# Reshaping a nanobody against an LpdD-like protein

The starting design is a 113-residue nanobody set against a largely helical face of an LpdD-like chaperone-like domain-containing protein from the Terrabacteria group. Structures and effects on binding are all computed, and none is measured.

Target: MKHLSYEAGEGIYRVEADVLVLGRDISAAICGGDTPHIGAVALASPRMSLADKEKTSASASVICVTGHKEDELARAAALKLAARFSCQTTVVAGIHIDDATEDDIRVLWKNYEAVMAKILEDLGAHL

Starting nanobody: QVQLQESGGGLVQPGGSLRLSCAASGTTSGLYFMGWYRQAPGKERELVASIYFSDDTNYAESVEGRFTISRDNVKNTLYLQMNSLKPEDTAMYYCRDFLRDSWGQGTQVTVSS

The two are predicted to dock like this:
């Protein structure tokens, strides 16, 4: 079982992902901020896009921990990876900064996007 | 604290179109990860469309090919273009900012023959 690690940013803005390759499928944990945790889990499956038949899309189910809000972060990551690599994908997400300012949100989001871009660029070589 | 206000709902005949808007105020950093939900009477609220990561989008299967989500970060506004409307699309529609966990108050869409 291959284990890959990706990261972007520093300190409370650091976002990191650990990815396990499970045969042809993917399990990822994405965390960041000042209090890493389990906020939500998503499972996505690839499917043919209904809007563009030549494009792979995905469908996902999400379980969110009571009081946490990462459900759509987990869903979005799982959907993207499942569609890009045409495989079953699980994502556990936990990204939070207490009392985040507008600048905190901007920086954390940029780092999240950078981690996703690294995964999307690199992971295909390991599948 | 971001405030979200939906508009553009209304009564429309089957096969018609509507464009929903969600205006955001109280943000200087922009709208990054946004979605539209809907809730029909007696049903649970469901995610209809989302926009994220460099304008990537996702849609519920029931609306894919008919609805288009988009955003304008100059105007801080999220849109939902709804085409080929069906009676089953009748619901209260809400916008959500996922990063800030903020919801609008909703706009009613009614599709009736």
């Amino acid at each position: 079982m291959k284990h890959l690690s990706y990261e972007a940013g520093e300190g409370i803005y650091r976002v990191e992902a650990d990815v396990l390759v499970l045969g042809r499928d993917i399990s990822a944990a994405i965390c960041g901020g000042d209090t890493p945790h389990i906020g939500a889990v998503a499972l996505a499956s690839p499917r043919m896009s209904l809007a563009d038949k030549e494009k792979t899309s995905a469908s996902a189910s999400v379980i969110c921990v009571t009081g946490h809000k990462e459900d759509e972060l987990a869903r979005a990551a799982a959907l993207k990876l499942a569609a890009r690599f045409s495989c079953q994908t699980t994502v556990v997400a936990g990204i939070h900064i207490d009392d985040a300012t507008e600048d905190d949100i901007r920086v954390l989001w940029k780092n999240y996007e950078a981690v996703m871009a690294k995964i999307l660029e690199d992971l295909g070589a390991h599948l | 604290q971001v405030q979200l206000q939906e508009s553009g709902g209304g009564l429309v005949q089957p096969g018609g179109s509507l464009r929903l808007s969600c205006a955001a105020s109280g943000t200087t950093s922009g709208l990054y990860f946004m979605g539209w939900y809907r809730q029909a009477p007696g049903k649970e609220r469901e995610l209809v469309a989302s926009i994220y990561f460099s304008d990537d989008t996702n849609y519920a299967e029931s609306v894919e090919g008919r609805f288009t989500i988009s955003r304008d970060n100059v105007k801080n506004t999220l849109y939902l273009q709804m085409n080929s409307l069906k009676p089953e699309d009748t619901a209260m529609y809400y916008c959500r900012d996922f990063l800030r966990d903020s919801w609008g108050q909703g706009t009613q869409v009614t599709v009736s023959s």

Numbering is sequential along each chain. Binder Tyr32, Phe33 and Leu99 cover a nonpolar patch that includes target Leu73, Ala76, Ile105 and Trp109. Around it, the binder's CDR1 hydrogen-bonds to target Glu102, CDR2 reaches Lys80, CDR3 forms salt bridges with Lys69, Asp71 and Glu102, and the framework meets Arg47.

Each step makes replacements in the binder and is compared with the reference, the best design so far.

## R96K

What happens when lysine replaces Arg96 in CDR3?

The replacement is predicted to be tolerated, with no clear change, and the reference stays. Arg96 forms a salt bridge with target Asp71, whereas lysine makes no lasting contact. New hydrogen bonds from binder Tyr52 to the target's Ala76 backbone and from binder Glu61 to target Ser59 may compensate.

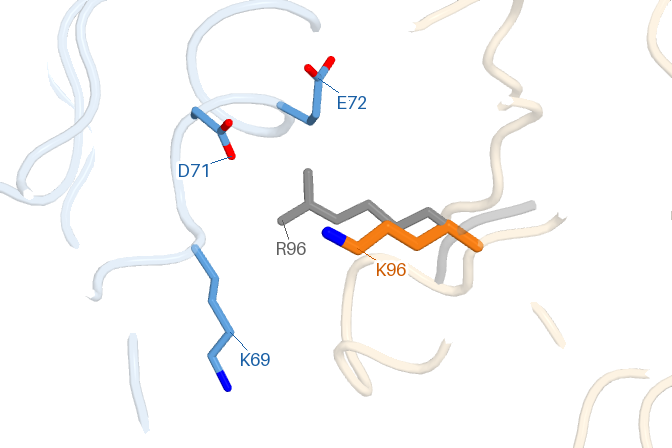
R96K beside target Lys69, Asp71 and Glu72, with the old side chain gray, the new one orange and target residues blue. Throughout, dashed lines are the polar contacts of just the one model drawn; a bond that most other predictions lack is treated as absent in the text.

## S54H

How does histidine fare in place of Ser54 in CDR2?

It is predicted to be highly damaging and is dropped. Ser54 only grazes target Glu113, yet the variant cannot be placed reliably on the target. The ring may need more room than this loop offers.

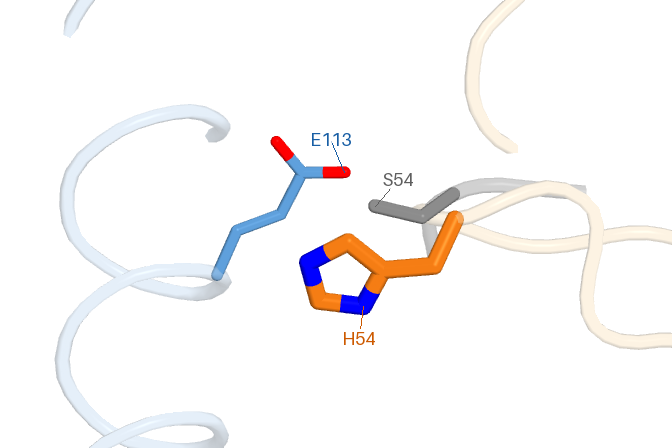
S54H near target Glu113, overlaid on the reference pose.

## Y52R

What does arginine do at Tyr52 in CDR2?

The change is computed to be strongly unfavorable, so the reference stands. Tyr52 rests against target Ala76, and with arginine no dependable binding arrangement emerges. A long, positive side chain probably suits neither this nonpolar surface nor nearby target Lys80.

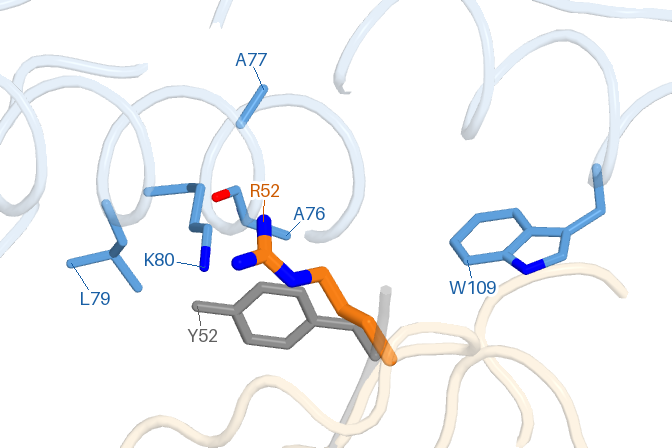
Y52R overlaid on the reference pose, with target Ala76, Leu79, Lys80 and Trp109.

## R100Y and D101Q

What follows from exchanging two neighboring CDR3 charges for neutral residues?

The pair is predicted to be severely damaging and is discarded. Binder Arg100 pairs with target Glu102 and leans on Ile105, while binder Asp101 pairs with target Lys69. Neither replacement can form a salt bridge, which may explain why the variant's position becomes uncertain.

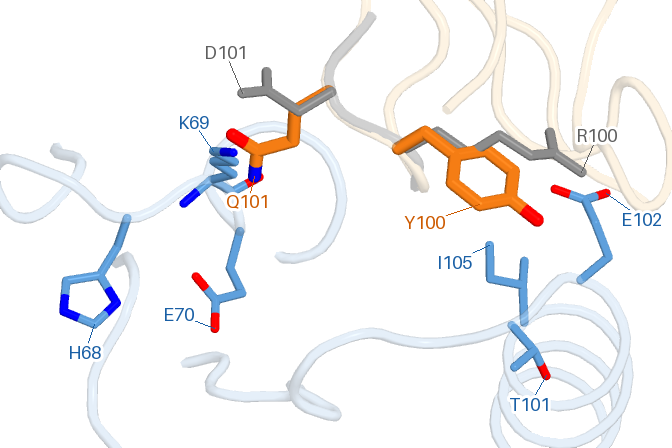
R100Y and D101Q overlaid on the reference pose, near target Lys69, Glu102 and Ile105.

## S29I and Y52V

How do branched, nonpolar residues fare at these CDR1 and CDR2 positions?

Together they are predicted to be tolerated, bringing no clear gain, and are not kept. Ile29 trades serine's hydrogen bonds to target Glu102 for packing against Glu102 and Arg106. Val52 meets target Trp109 instead of Ala76. Gains and losses may cancel, but the two effects cannot be separated.

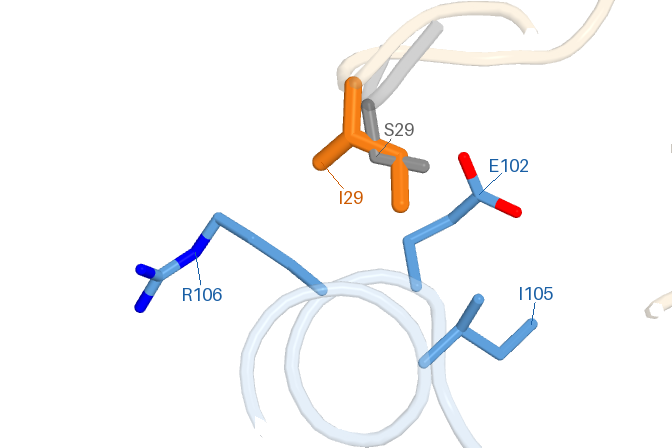
S29I with target Glu102, Ile105 and Arg106.

## R100Y

What does tyrosine at position 100 do alone?

It is computed to be unfavorable, and the reference is unchanged. Tyr100 lies against target Glu102 but loses arginine's salt bridge and its contact with Ile105. Binder Tyr32 also leaves target Trp109. The setback is smaller than with D101Q included, suggesting that Asp101 contributes too, at least alongside Tyr100.

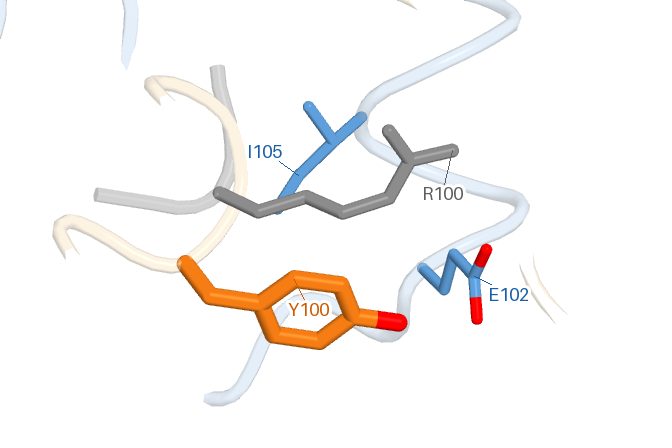
R100Y beside target Glu102 and Ile105.

## F33R

What is the effect of arginine in place of Phe33 in CDR1?

This step is predicted to be very damaging and is rejected. Phe33 nestles among target Glu72, Leu73, Ala76 and Trp109, and the variant finds no convincing fit. Despite the acidic Glu72, this site seems to call for a nonpolar ring.

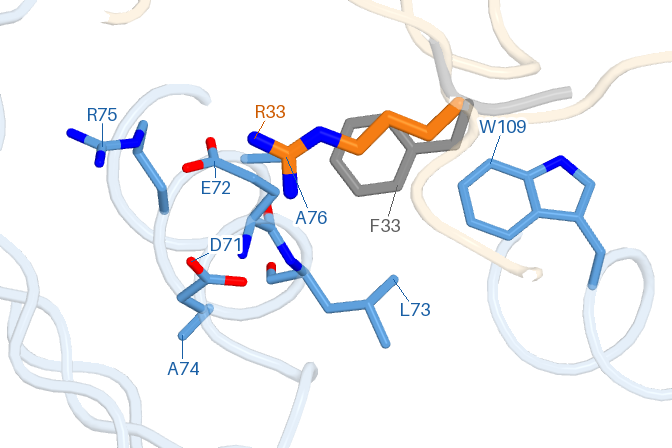
F33R overlaid on the reference pose, among target Glu72, Leu73, Ala76 and Trp109.

## G30S and Y52T

What do small hydroxyl-bearing residues bring to these CDR1 and CDR2 positions?

The pair is computed to be favorable and becomes the reference. Position 30 makes no lasting target contact before or after. Thr52, like valine earlier, packs against target Trp109 instead of Ala76. Binder Ser54 gains a hydrogen bond to target Glu113, while binder Phe53 leaves Glu113 and Met116. A compact residue at 52 may let CDR2 settle differently, though neither replacement can be credited alone.

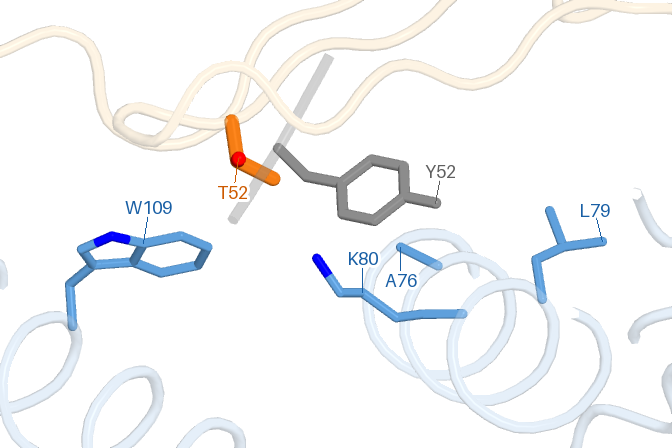
Y52T with target Ala76, Leu79, Lys80 and Trp109.

## F33N

How does the smaller, neutral asparagine serve at position 33?

It is computed to be highly unfavorable, so Phe33 stays. The phenylalanine ring fills the space by target Leu73, Ala76 and Trp109, and without it the complex is again poorly defined. With both arginine and asparagine faring badly, loss of nonpolar packing is the likely common cause.

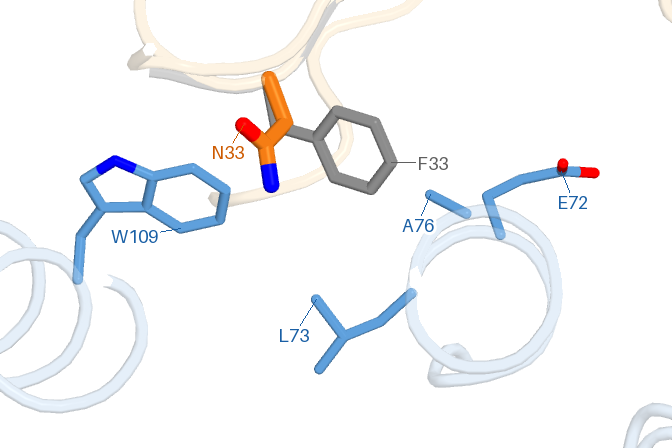
F33N overlaid on the reference pose, near target Glu72, Leu73, Ala76 and Trp109.

## L99R

What happens when Leu99 in CDR3 becomes arginine?

The predicted effect is severely damaging, and the replacement is dropped. Leu99 sits against target Ile105 and Trp109, whereas the variant has no trustworthy placement. A long, charged side chain probably fits this nonpolar spot poorly.

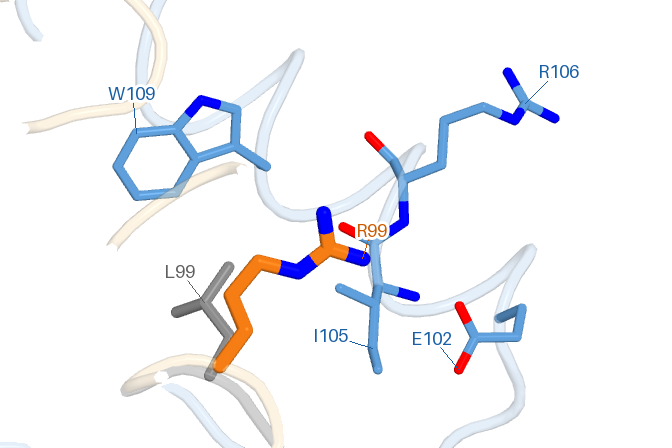
L99R overlaid on the reference pose, with target Glu102, Ile105, Arg106 and Trp109.

## T27S and L99I

How do two conservative replacements, in CDR1 and CDR3, work out?

They are computed to be strongly unfavorable together, and neither is kept. Thr27 hydrogen-bonds to target Glu102 and Leu99 packs against Ile105 and Trp109, but the variant cannot be positioned with confidence. Isoleucine branches closer to the backbone and may spoil the fit, although T27S could also be responsible.

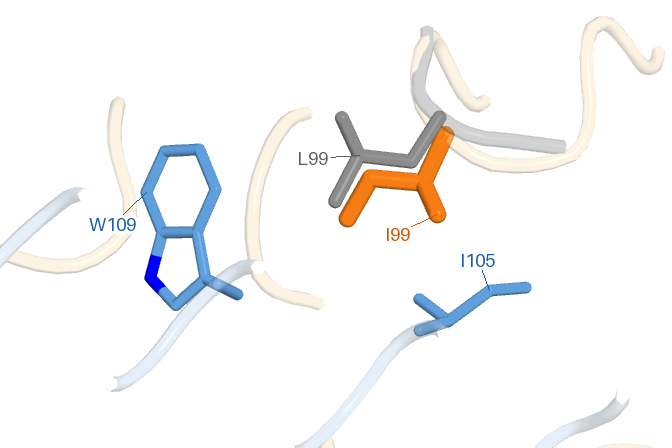
L99I overlaid on the reference pose, beside target Ile105 and Trp109.

## T27K

What does lysine do at Thr27 in CDR1?

It is predicted to be highly advantageous and joins G30S and Y52T in the new reference. Lys27 gives up threonine's hydrogen bond and only brushes target Glu102, while binder Ser29 gains a backbone hydrogen bond to that glutamate. Positive charge near an acid may help, but the contacts do not explain so large a gain.

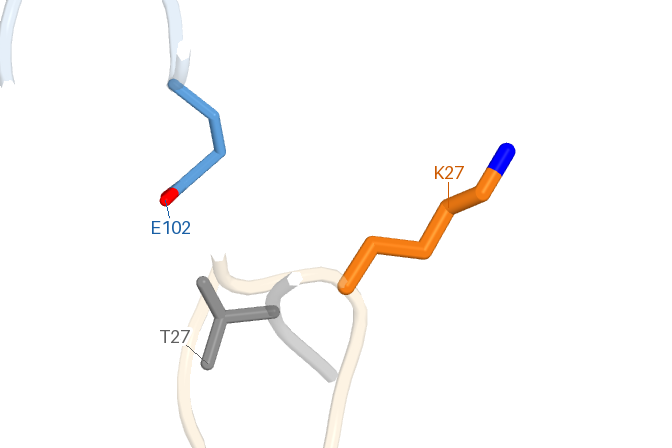
T27K near target Glu102.

## Y32W and D56W

What comes of placing tryptophan in both CDR1 and CDR2?

This combination is computed to be very unfavorable and is set aside. Trp32 keeps tyrosine's contact with target Arg106 but loses Ile105 and Trp109. Trp56 still touches target Lys80, without aspartate's salt bridge. Binder Ser29 also loses its hydrogen bonds to target Glu102. Either bulky ring could be responsible.

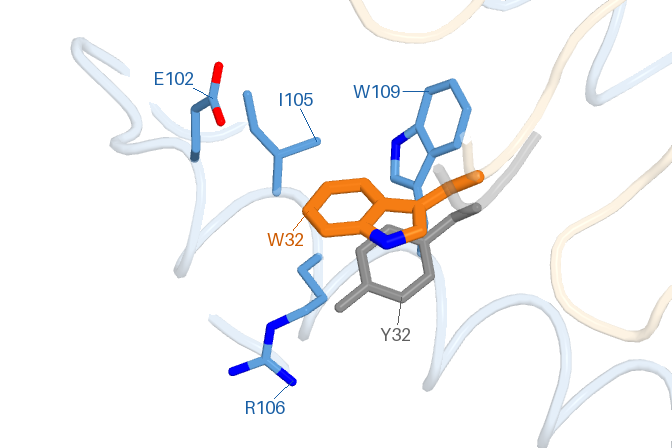
Y32W with target Glu102, Ile105, Arg106 and Trp109.

## M34V

What is the result of shortening Met34 in CDR1 to valine?

The replacement is predicted to be advantageous and is carried into the reference. Neither residue makes steady contact with the target, and binder Ser29 even loses a hydrogen bond to target Glu102. The contacts leave the gain unexplained; valine may support the loop that carries Tyr32 and Phe33.

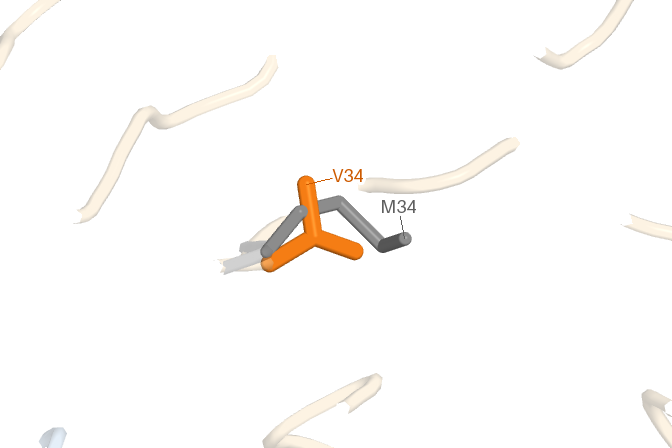
M34V, with no target residue close enough to be drawn.

## L99F

How does phenylalanine perform at position 99?

It is predicted to be highly damaging, so Leu99 remains. Phe99 keeps the packing against target Ile105 and Trp109 and adds Leu108, but loses a backbone hydrogen bond to Lys69. Farther off, binder Glu61 loses its bonds to target Arg47 and Ser59. The ring may shift the whole binder, suggesting that shape matters here as well as nonpolar character.

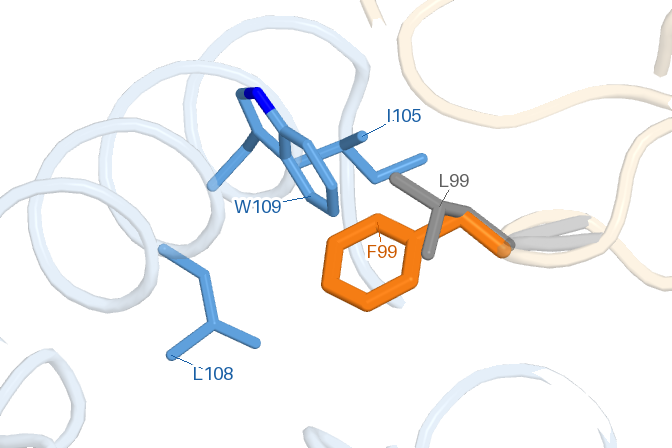
L99F against target Ile105, Leu108 and Trp109.

## F98R

What follows when arginine replaces Phe98 in CDR3?

The outcome is computed to be strongly unfavorable, and the reference holds. Phe98 lies against target Glu72, and the variant yields no reliable complex. Although arginine could in principle pair with that acid, the ring's packing appears to matter more.

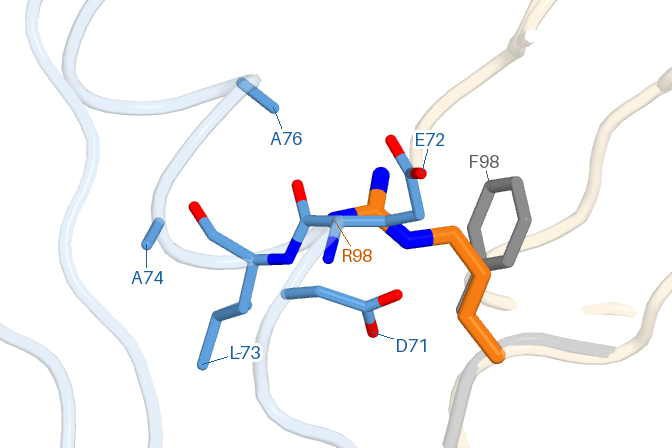
F98R overlaid on the reference pose, near target Asp71, Glu72 and Leu73.

## R100K

How does lysine compare with arginine at position 100?

It is predicted to be damaging and is not adopted. Lys100 keeps the salt bridge to target Glu102 and also packs against it, while binder Glu61 loses its hydrogen bond to target Ser59. These contacts explain little, but with tyrosine also falling short, arginine's shape may matter along with its charge.

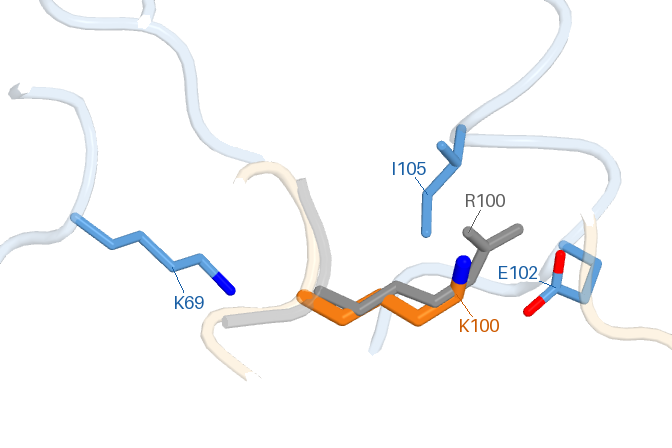
R100K with target Lys69, Glu102 and Ile105.

## The resulting design

The best design carries T27K, G30S, M34V and Y52T. It is computed to be far more favorable than the start, with a confidently modelled interface.

Final nanobody: QVQLQESGGGLVQPGGSLRLSCAASGKTSSLYFVGWYRQAPGKERELVASITFSDDTNYAESVEGRFTISRDNVKNTLYLQMNSLKPEDTAMYYCRDFLRDSWGQGTQVTVSS

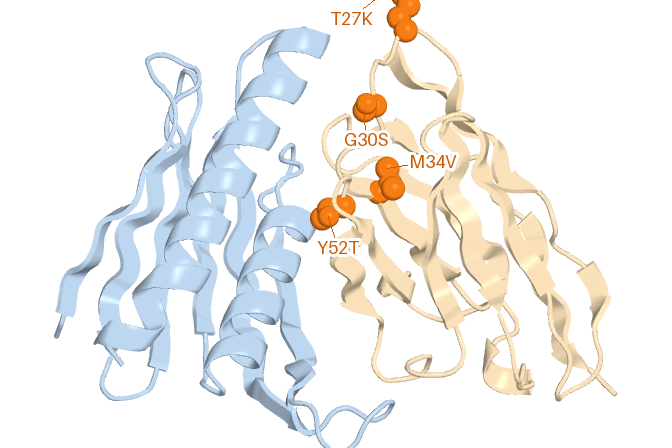
The final complex, with the target pale blue, the binder pale orange and side chains that differ from the start as orange spheres.

## What this target wants

The predictions favor a closely fitted nonpolar center: binder Phe33 among target Leu73, Ala76 and Trp109, Leu99 and Tyr32 against Ile105 and Trp109, and Phe98 against Glu72. Compact Thr52 also suits Trp109, though its benefit appears only together with Ser30.

Around that center, they favor complementary polar groups: binder Arg100 for target Glu102, Asp56 for Lys80, Asp101 near Lys69, and a small Ser54 for Glu113. Framework Glu61 and Glu64 pair with target Arg47, though neither is varied. Lys27 and Val34 improve predicted binding with little or no direct contact, while the salt bridge from binder Arg96 to target Asp71 appears dispensable.

The predictions argue against arginine at binder positions 33, 52, 98 and 99, asparagine at 33, histidine at 54, phenylalanine at 99, tyrosine or lysine at 100, and tryptophans at 32 and 56 together.